# Changing a minibinder against Immunity protein 48

The target was Immunity protein 48, or possibly one domain of it. Its site was a mostly helical surface mixing nonpolar and charged side chains.

Target sequence: MKELGKKGDKKELGKEEDKKEFRTDELENDAILAAAASELEQMVNQVCERIGTPLHETTELQRQVLAAFGFGAVYSITHRDRLTEPQAHALSIRMLIKPFNYSEQQAVDFVDDLIRVASNEETHPVMNTIIHRGINGHVQFVQEDHEALGRNIQEILDAVQQ

The starting design, an 83-residue minibinder: MRFRDFEEYRERIDRTIDRILAGEEDISFEDLLILYIYLLKKSEAFRRAYPGMLEAFFAGDKERIIREFREFLREFWRRFFRR

Predicted structure:
């Protein structure tokens, strides 16, 4: 039972049951998205702790790597929570705006690029790898294996900065 | 997961626009979100006019979302379909 259940908990009505169920689903979707956005912020914070660099002190290259890694986490969350495509899209845009501080235009354009890269390895093999590593990174974060998470992202950062 | 080209949602988008302009308020969160992403991609005017609207989705503020869409769509419609 969600903490918000009291607001959406109405008496059952025949065909109104469909409307109540629809409204209840919307409230649950709302809470699921908010929780996912919070989880992503927490994961990004943990990653930044493990690499020893606060997000606002990252280079542009580092920020792009971390953002692609985070997009992999969106894939993982989408599968776990059965988010719809529009929800996953919005979650990705939201992540790039906060905590990554991209503008809305930058976030929209970057998500389009990330989707394209995720769909076709040949488009950008390095970025595709980073996204897949982010899928694993989310698993590591959920398992609270912060050392594995740190090694995962640090290996990527070392490789791309050569 | 497969991300669709948002032109695949065009019929839903058109219906949502019509419902908003008709003053309806019982519009699904999913339909509003689809419209939002579409406008965010296609309209620089929308991006400039409503920079904080995404947070309204994550806050569940459907009344604000519908109100701001209605304001924008009425302005957009007036500018491009003069009467």
């Amino acid at each position: 039972m969600k903490e918000l259940g009291k607001k959406g908990d109405k008496k059952e009505l025949g065909k109104e049951e469909d409307k109540k169920e629809f409204r209840t689903d919307e409230l649950e979707n709302d809470a699921i998205l908010a929780a996912a956005a919070s989880e992503l912020e927490q994961m990004v914070n943990q990653v930044c702790e493990r690499i020893g660099t606060p997000l606002h002190e990252t280079t542009e290259l580092q920020r792009q790597v971390l953002a692609a890694f985070g997009f992999g986490a969106v894939y993982s969350i989408t599968h776990r929570d059965r988010l719809t495509e529009p929800q996953a899209h919005a979650l990705s845009i939201r992540m790039l705006i906060k905590p990554f501080n991209y503008s809305e235009q930058q976030a929209v354009d970057f998500v389009d690029d990330l989707i394209r890269v995720a769909s076709n390895e040949e488009t950008h093999p390095v970025m595709n790898t980073i996204i897949h590593r982010g899928i694993n990174g989310h698993v590591q974060f959920v398992q609270e294996d912060h050392e594995a998470l740190g090694r995962n992202i640090q290996e990527i950062l070392d490789a791309v900065q050569q | 997961m497969r991300f669709r080209d948002f032109e695949e949602y065009r019929e839903r988008i058109d219906r949502t626009i019509d419902r908003i302009l008709a003053g309806e308020e019982d519009i699904s969160f999913e339909d509003l979100l689809i419209l939002y992403i579409y406008l965010l991609k296609k309209s620089e005017a929308f991006r400039r006019a409503y920079p904080g609207m995404l947070e309204a989705f994550f806050a569940g503020d459907k009344e604000r979302i519908i109100r701001e869409f209605r304001e924008f769509l009425r302005e957009f419609w007036r500018r491009f379909f003069r009467r």

All structures and outcomes here were computed, and none was checked by experiment. Each mutant was made from, and compared with, the best design so far, called the template. Changed residues always belong to the binder, and the partners they touched belong to the target.

## Tryptophan in place of Glu55

Glu55, in the binder's fourth helix, lay against the target's Arg94 and formed a salt bridge with it. The change was predicted to diminish binding. Tryptophan still touched Arg94, but the bridge vanished, as did binder Leu40's contact with Ile93. Bulk apparently could not replace negative charge.

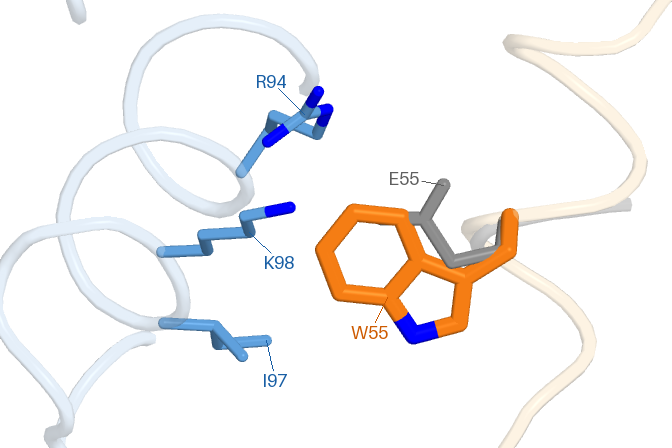
Tryptophan in place of Glu55 near Arg94, Ile97 and Lys98, with the old side chain gray, the new one orange and target residues blue. Only one of the repeated predictions is pictured each time, with dashes for its possible hydrogen bonds; some don't hold up in repeat predictions, and the text doesn't count them.

## Lysine in place of Ser28, tyrosine in place of Phe58

Ser28, in a loop, grazed the target's Glu26, while Phe58, in the fourth helix, nestled among Leu33, Ala37, Ala90, Leu91 and Arg94. Predicted binding diminished sharply. No reliable pose emerged. A hydroxyl may suit that largely nonpolar pocket poorly, but the lysine could also have contributed.

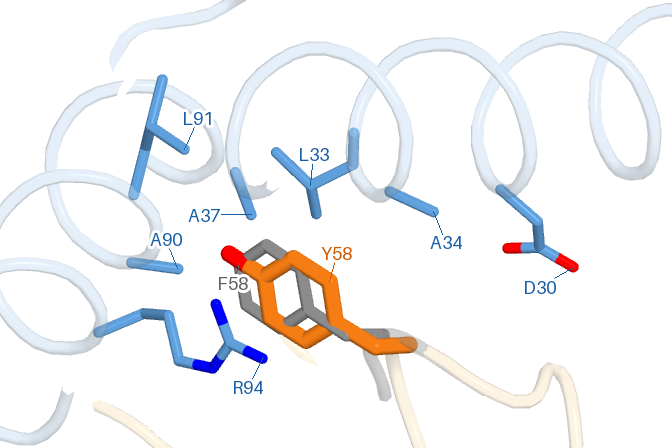
Tyrosine in place of Phe58, with the target's Leu33, Ala37, Ala90, Leu91 and Arg94.

## Serine in place of Arg4, histidine in place of Phe58

Arg4, in the opening loop, hydrogen-bonded through its backbone to the target's Glu85, and Phe58 occupied its pocket. This mutant was predicted to diminish binding greatly, and it could not be placed with confidence. Histidine's smaller, polar ring was a plausible cause, though it was not tested alone.

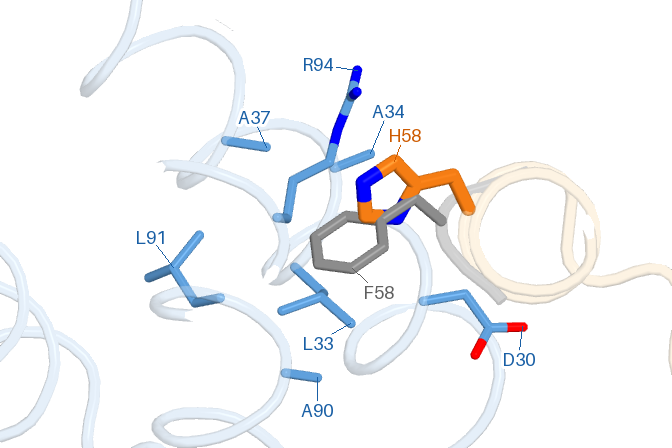
Histidine in place of Phe58, with the target's Leu33, Ala37, Ala90, Leu91 and Arg94.

## Lysine in place of Glu30, valine in place of Lys41

In the second helix, Glu30 hydrogen-bonded to the target's Thr84 and touched Pro86, while Lys41 formed a salt bridge with Asp112. Together the changes were predicted to diminish binding severely. The pose became uncertain, perhaps because one change reversed a charge and the other removed one.

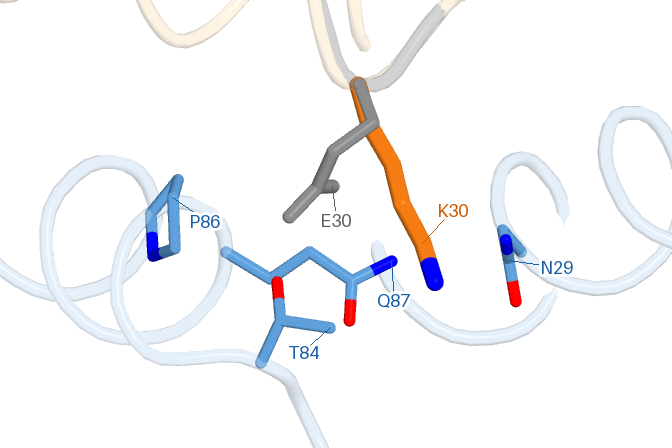
Lysine in place of Glu30, laid onto the template's pose near the target's Thr84, Pro86 and Gln87.

## Glutamine in place of Glu55

Glu55 paired with the target's Arg94. With glutamine there, modelled binding diminished steeply. The new residue made no lasting target contact. Since glutamine is similar in size but neutral, the lost charge was the likely reason.

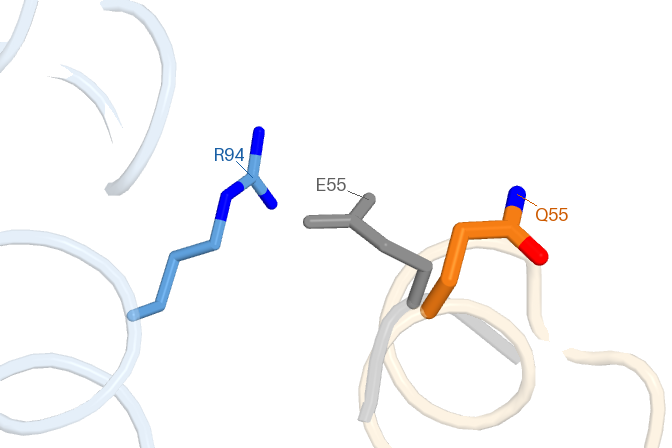
Glutamine in place of Glu55, with the target's Arg94.

## Isoleucine in place of Leu54

Leu54, in the fourth helix, rested on the target's Ile93 and Arg94. Isoleucine was predicted to boost binding, and this mutant became the template. It kept both partners, while binder Gly52 gained a backbone hydrogen bond to Glu104. Branching closer to the backbone may have resettled the neighboring loop.

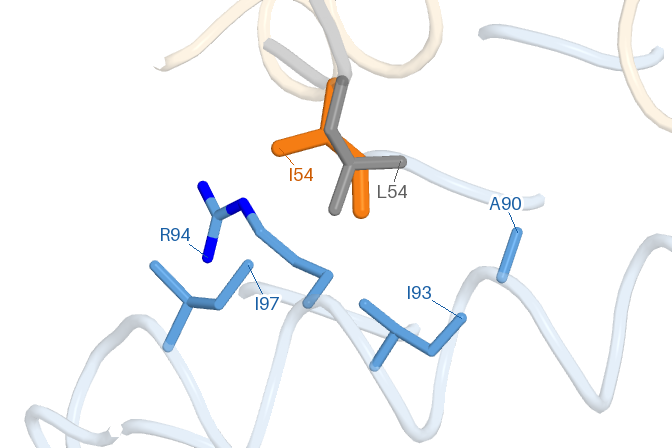
Isoleucine in place of Leu54, with the target's Ala90, Ile93, Arg94 and Ile97.

## Valine in place of Ile34, serine in place of Ile37

Both isoleucines, in the second helix, touched the target's Pro86, and Ile37 also met His89. Predicted binding was much diminished. Valine kept Pro86 and serine hydrogen-bonded to His89. Binder Ile54 gained Ala90, but positions 30, 40 and 41 lost packing contacts, suggesting that the smaller pair seated the helix less well.

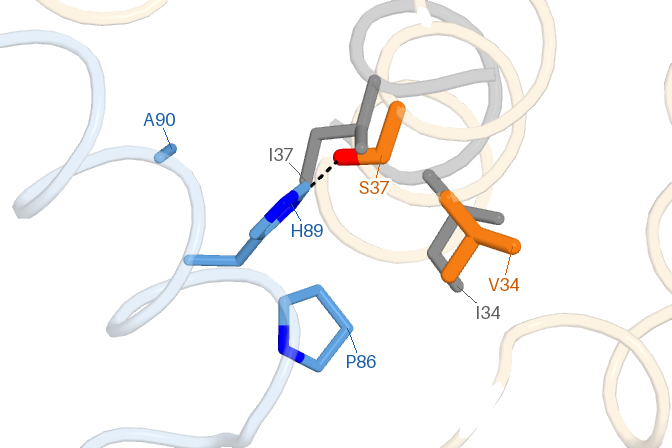
Valine in place of Ile34 and serine in place of Ile37, with the target's Pro86, His89 and Ala90.

## Leucine in place of Tyr50, leucine in place of Phe69

Tyr50, in a loop, only brushed the target's Glu104, and Phe69, in the fifth helix, had no regular partner. The pair was predicted to boost binding and was carried forward. Neither leucine added contacts, although binder Phe3 gained packing against Tyr75. The contacts did little to explain the result.

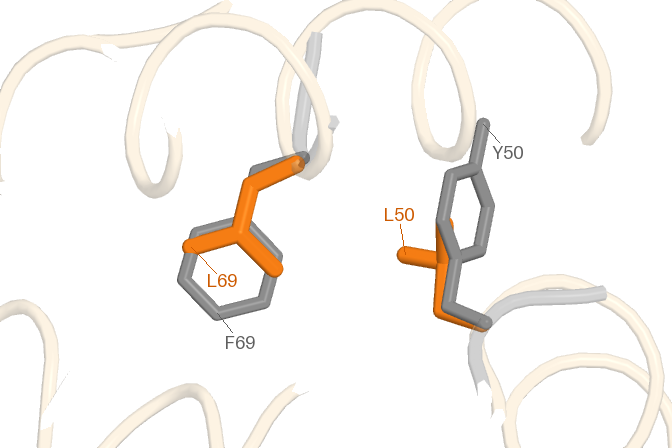
Leucine in place of Tyr50 and of Phe69, with no target residue near enough to draw.

## Serine in place of Asp5, aspartate in place of Glu30

Asp5, in the opening loop, made no consistent target contact, while Glu30 touched Thr84 and Pro86. A boost in binding was predicted, and both changes entered the template. Ser5 stayed clear of the target. Binder Asp30 kept glutamate's contacts and added a hydrogen bond to Gln87, while other contacts were traded, including Ile37 moving from Pro86 to Ile93. The shorter acid may have fitted better, though serine's share was unknown.

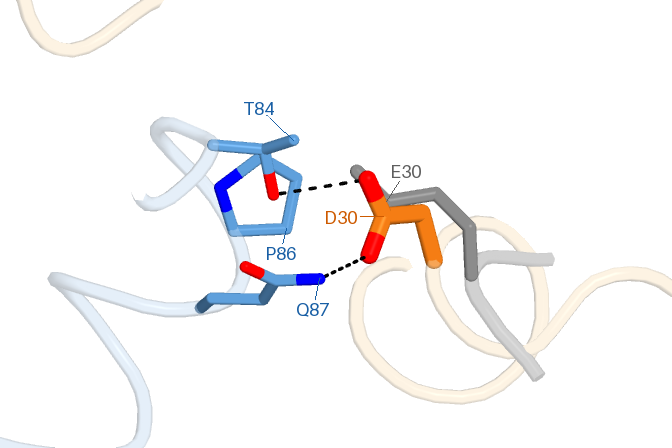
Aspartate in place of Glu30, with the target's Thr84, Pro86 and Gln87.

## Leucine in place of Ile34, valine in place of Ile37

Ile34 touched the target's Pro86, and Ile37 now lay against His89, Ala90 and Ile93. Conservative as they were, these changes were predicted to diminish binding greatly. Leucine kept Pro86, but valine missed Ala90. Binder Asp30 lost Pro86 and Phe3 lost Phe71. This stretch probably needed closely matched shapes, though neither change could be singled out.

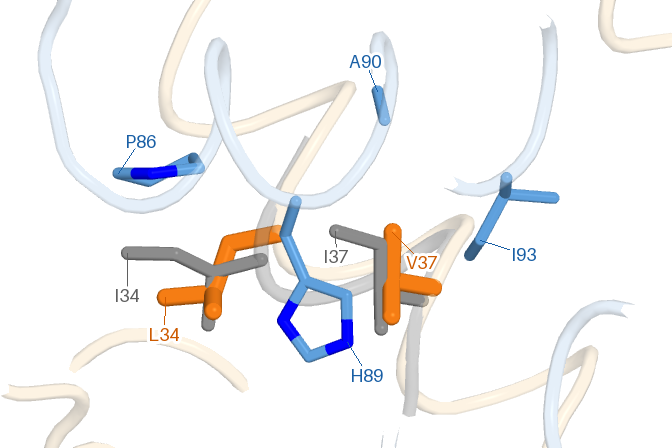
Leucine in place of Ile34 and valine in place of Ile37, with the target's Pro86, His89, Ala90 and Ile93.

## Tyrosine in place of Phe58

Phe58 still sat among the target's Leu33, Ala37, Ala90, Leu91 and Arg94. Tyrosine, now tried alone, was predicted to diminish binding. It stayed in the pocket and reached Ala34, but traded packing on Ala90 and Leu91 for hydrogen bonds to their backbone. Those bonds probably did not repay the cost of burying a hydroxyl.

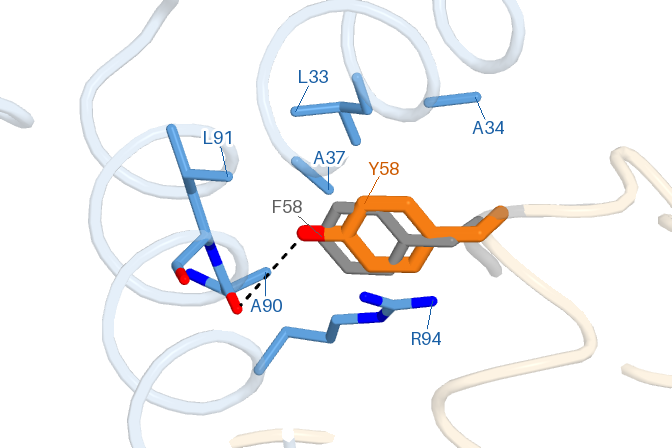
Tyrosine in place of Phe58, with the target's Leu33, Ala34, Ala37, Ala90, Leu91 and Arg94.

## Leucine in place of Phe3, leucine in place of Ile54

From the opening loop, Phe3 reached the target's Phe71, Tyr75, Glu85, Ala88, His89 and Ile115. Ile54 rested on Ile93 and Arg94. Binding, as computed, was diminished. Leu3 retained only Ile115, while Leu54 kept its partners. Losing the ring likely mattered, but the mutant also undid the earlier favorable change at position 54.

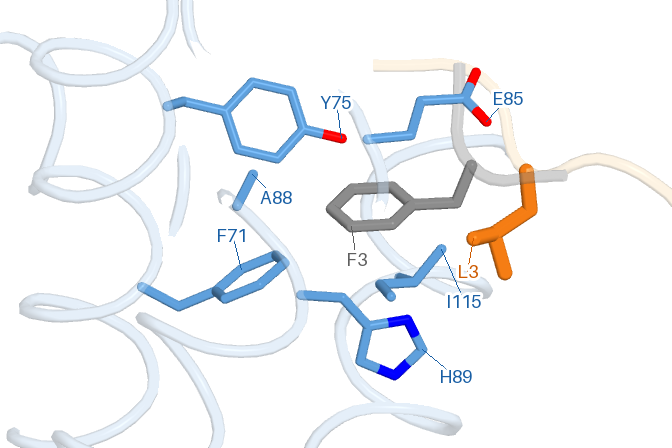
Leucine in place of Phe3, with the target's Phe71, Tyr75, Glu85, Ala88, His89 and Ile115.

## Threonine in place of Lys62

Lys62, in the fifth helix, formed a salt bridge with the target's Glu26. Threonine left predicted binding about the same and was not kept. It made no stable target contact, so the bridge apparently contributed little.

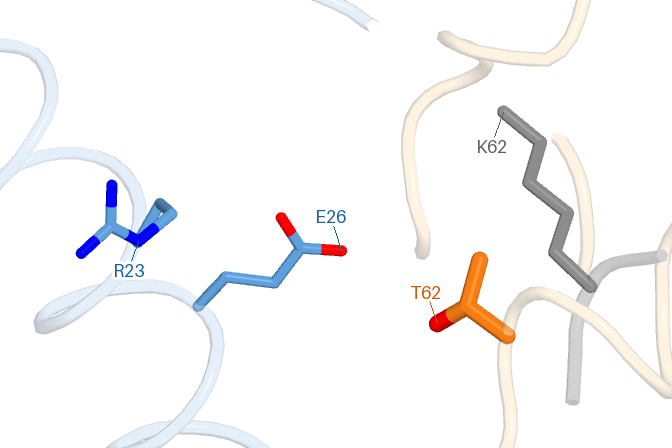
Threonine in place of Lys62, with the target's Arg23 and Glu26.

## Glutamate in place of Ser28

Ser28 made only glancing contact with the target's Glu26. Predicted binding was essentially unchanged, and the template stood. Glutamate found no regular partner, and so may have avoided the nearby negative charge.

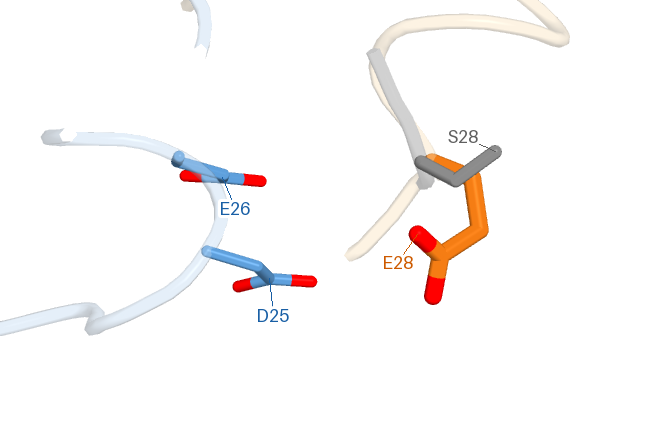
Glutamate in place of Ser28, with the target's Asp25 and Glu26.

## Phenylalanine in place of Asp30

Binder Asp30 hydrogen-bonded to the target's Thr84 and Gln87 and touched Pro86. Phenylalanine was predicted to diminish binding drastically. The ring lay against Thr84 and Pro86 without the hydrogen bonds, and binder Phe29 moved from Leu33 to Glu26. This spot seemed to need a hydrogen-bond acceptor more than bulk.

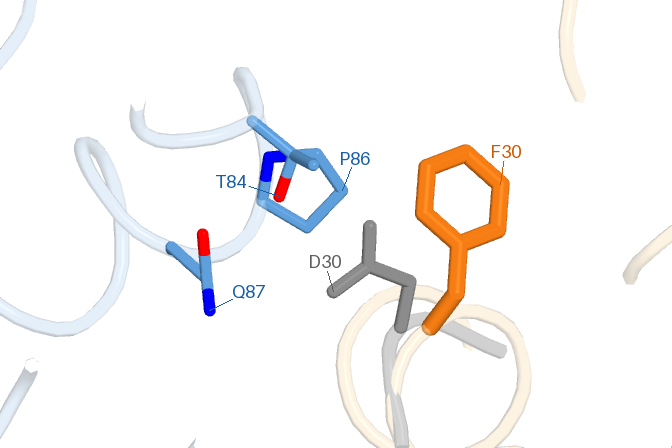
Phenylalanine in place of binder Asp30, with the target's Thr84, Pro86 and Gln87.

## Aspartate in place of Glu55

Glu55 retained its salt bridge to the target's Arg94. The change was predicted neither to boost nor to diminish binding appreciably, and it was not adopted. Aspartate scarcely reached Arg94, and the pose shifted. Set beside tryptophan and glutamine, this suggested that a nearby negative charge mattered more than the bridge itself, though the shift made that inference less certain.

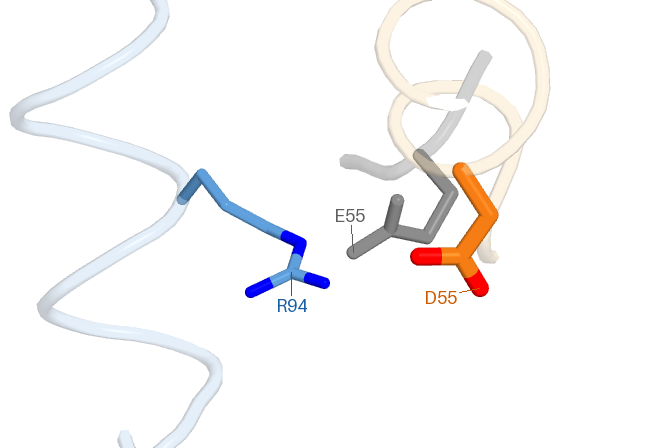
Aspartate in place of Glu55, with the target's Arg94.

## The final design

The best design carried serine in place of Asp5, aspartate in place of Glu30, leucine in place of Tyr50 and of Phe69, and isoleucine in place of Leu54. Together these were predicted to boost binding greatly over the start, with a confidently modelled interface.

Final sequence: MRFRSFEEYRERIDRTIDRILAGEEDISFDDLLILYIYLLKKSEAFRRALPGMIEAFFAGDKERIIRELREFLREFWRRFFRR

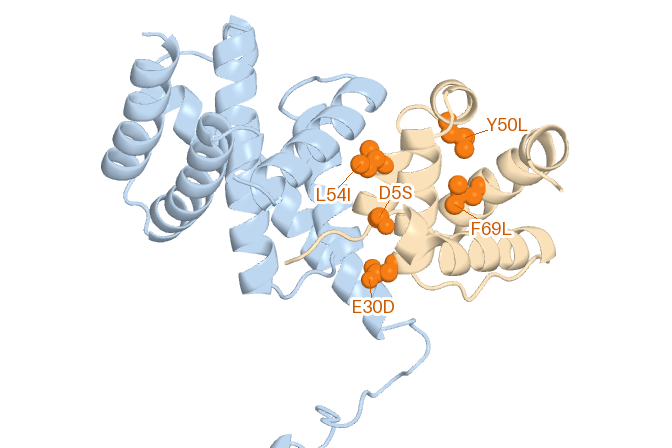
The final complex, with the target pale blue, the binder pale orange and side chains that differ from the start as orange spheres.

## What this target wants from a binder

The predictions favored phenylalanine at binder position 58, in the pocket around the target's Leu33, Ala90 and Leu91, and isoleucine at 54 against Ile93 and Arg94. Less directly, since these were changed only in pairs, they favored phenylalanine at 3 and isoleucines at 34 and 37, along the target's Pro86 to Ile93.

They also favored acids at binder position 55, near Arg94, and at 30, where aspartate reached Thr84 and Gln87. Binder Lys41 paired with Asp109 and Asp112, but was never changed alone. Positions 28 and 62 each tolerated a single change.

On this evidence, a design should avoid polar rings at 58, neutral residues at 55, a bulky nonpolar ring at 30, and trimming or reshaping the isoleucine pair at 34 and 37.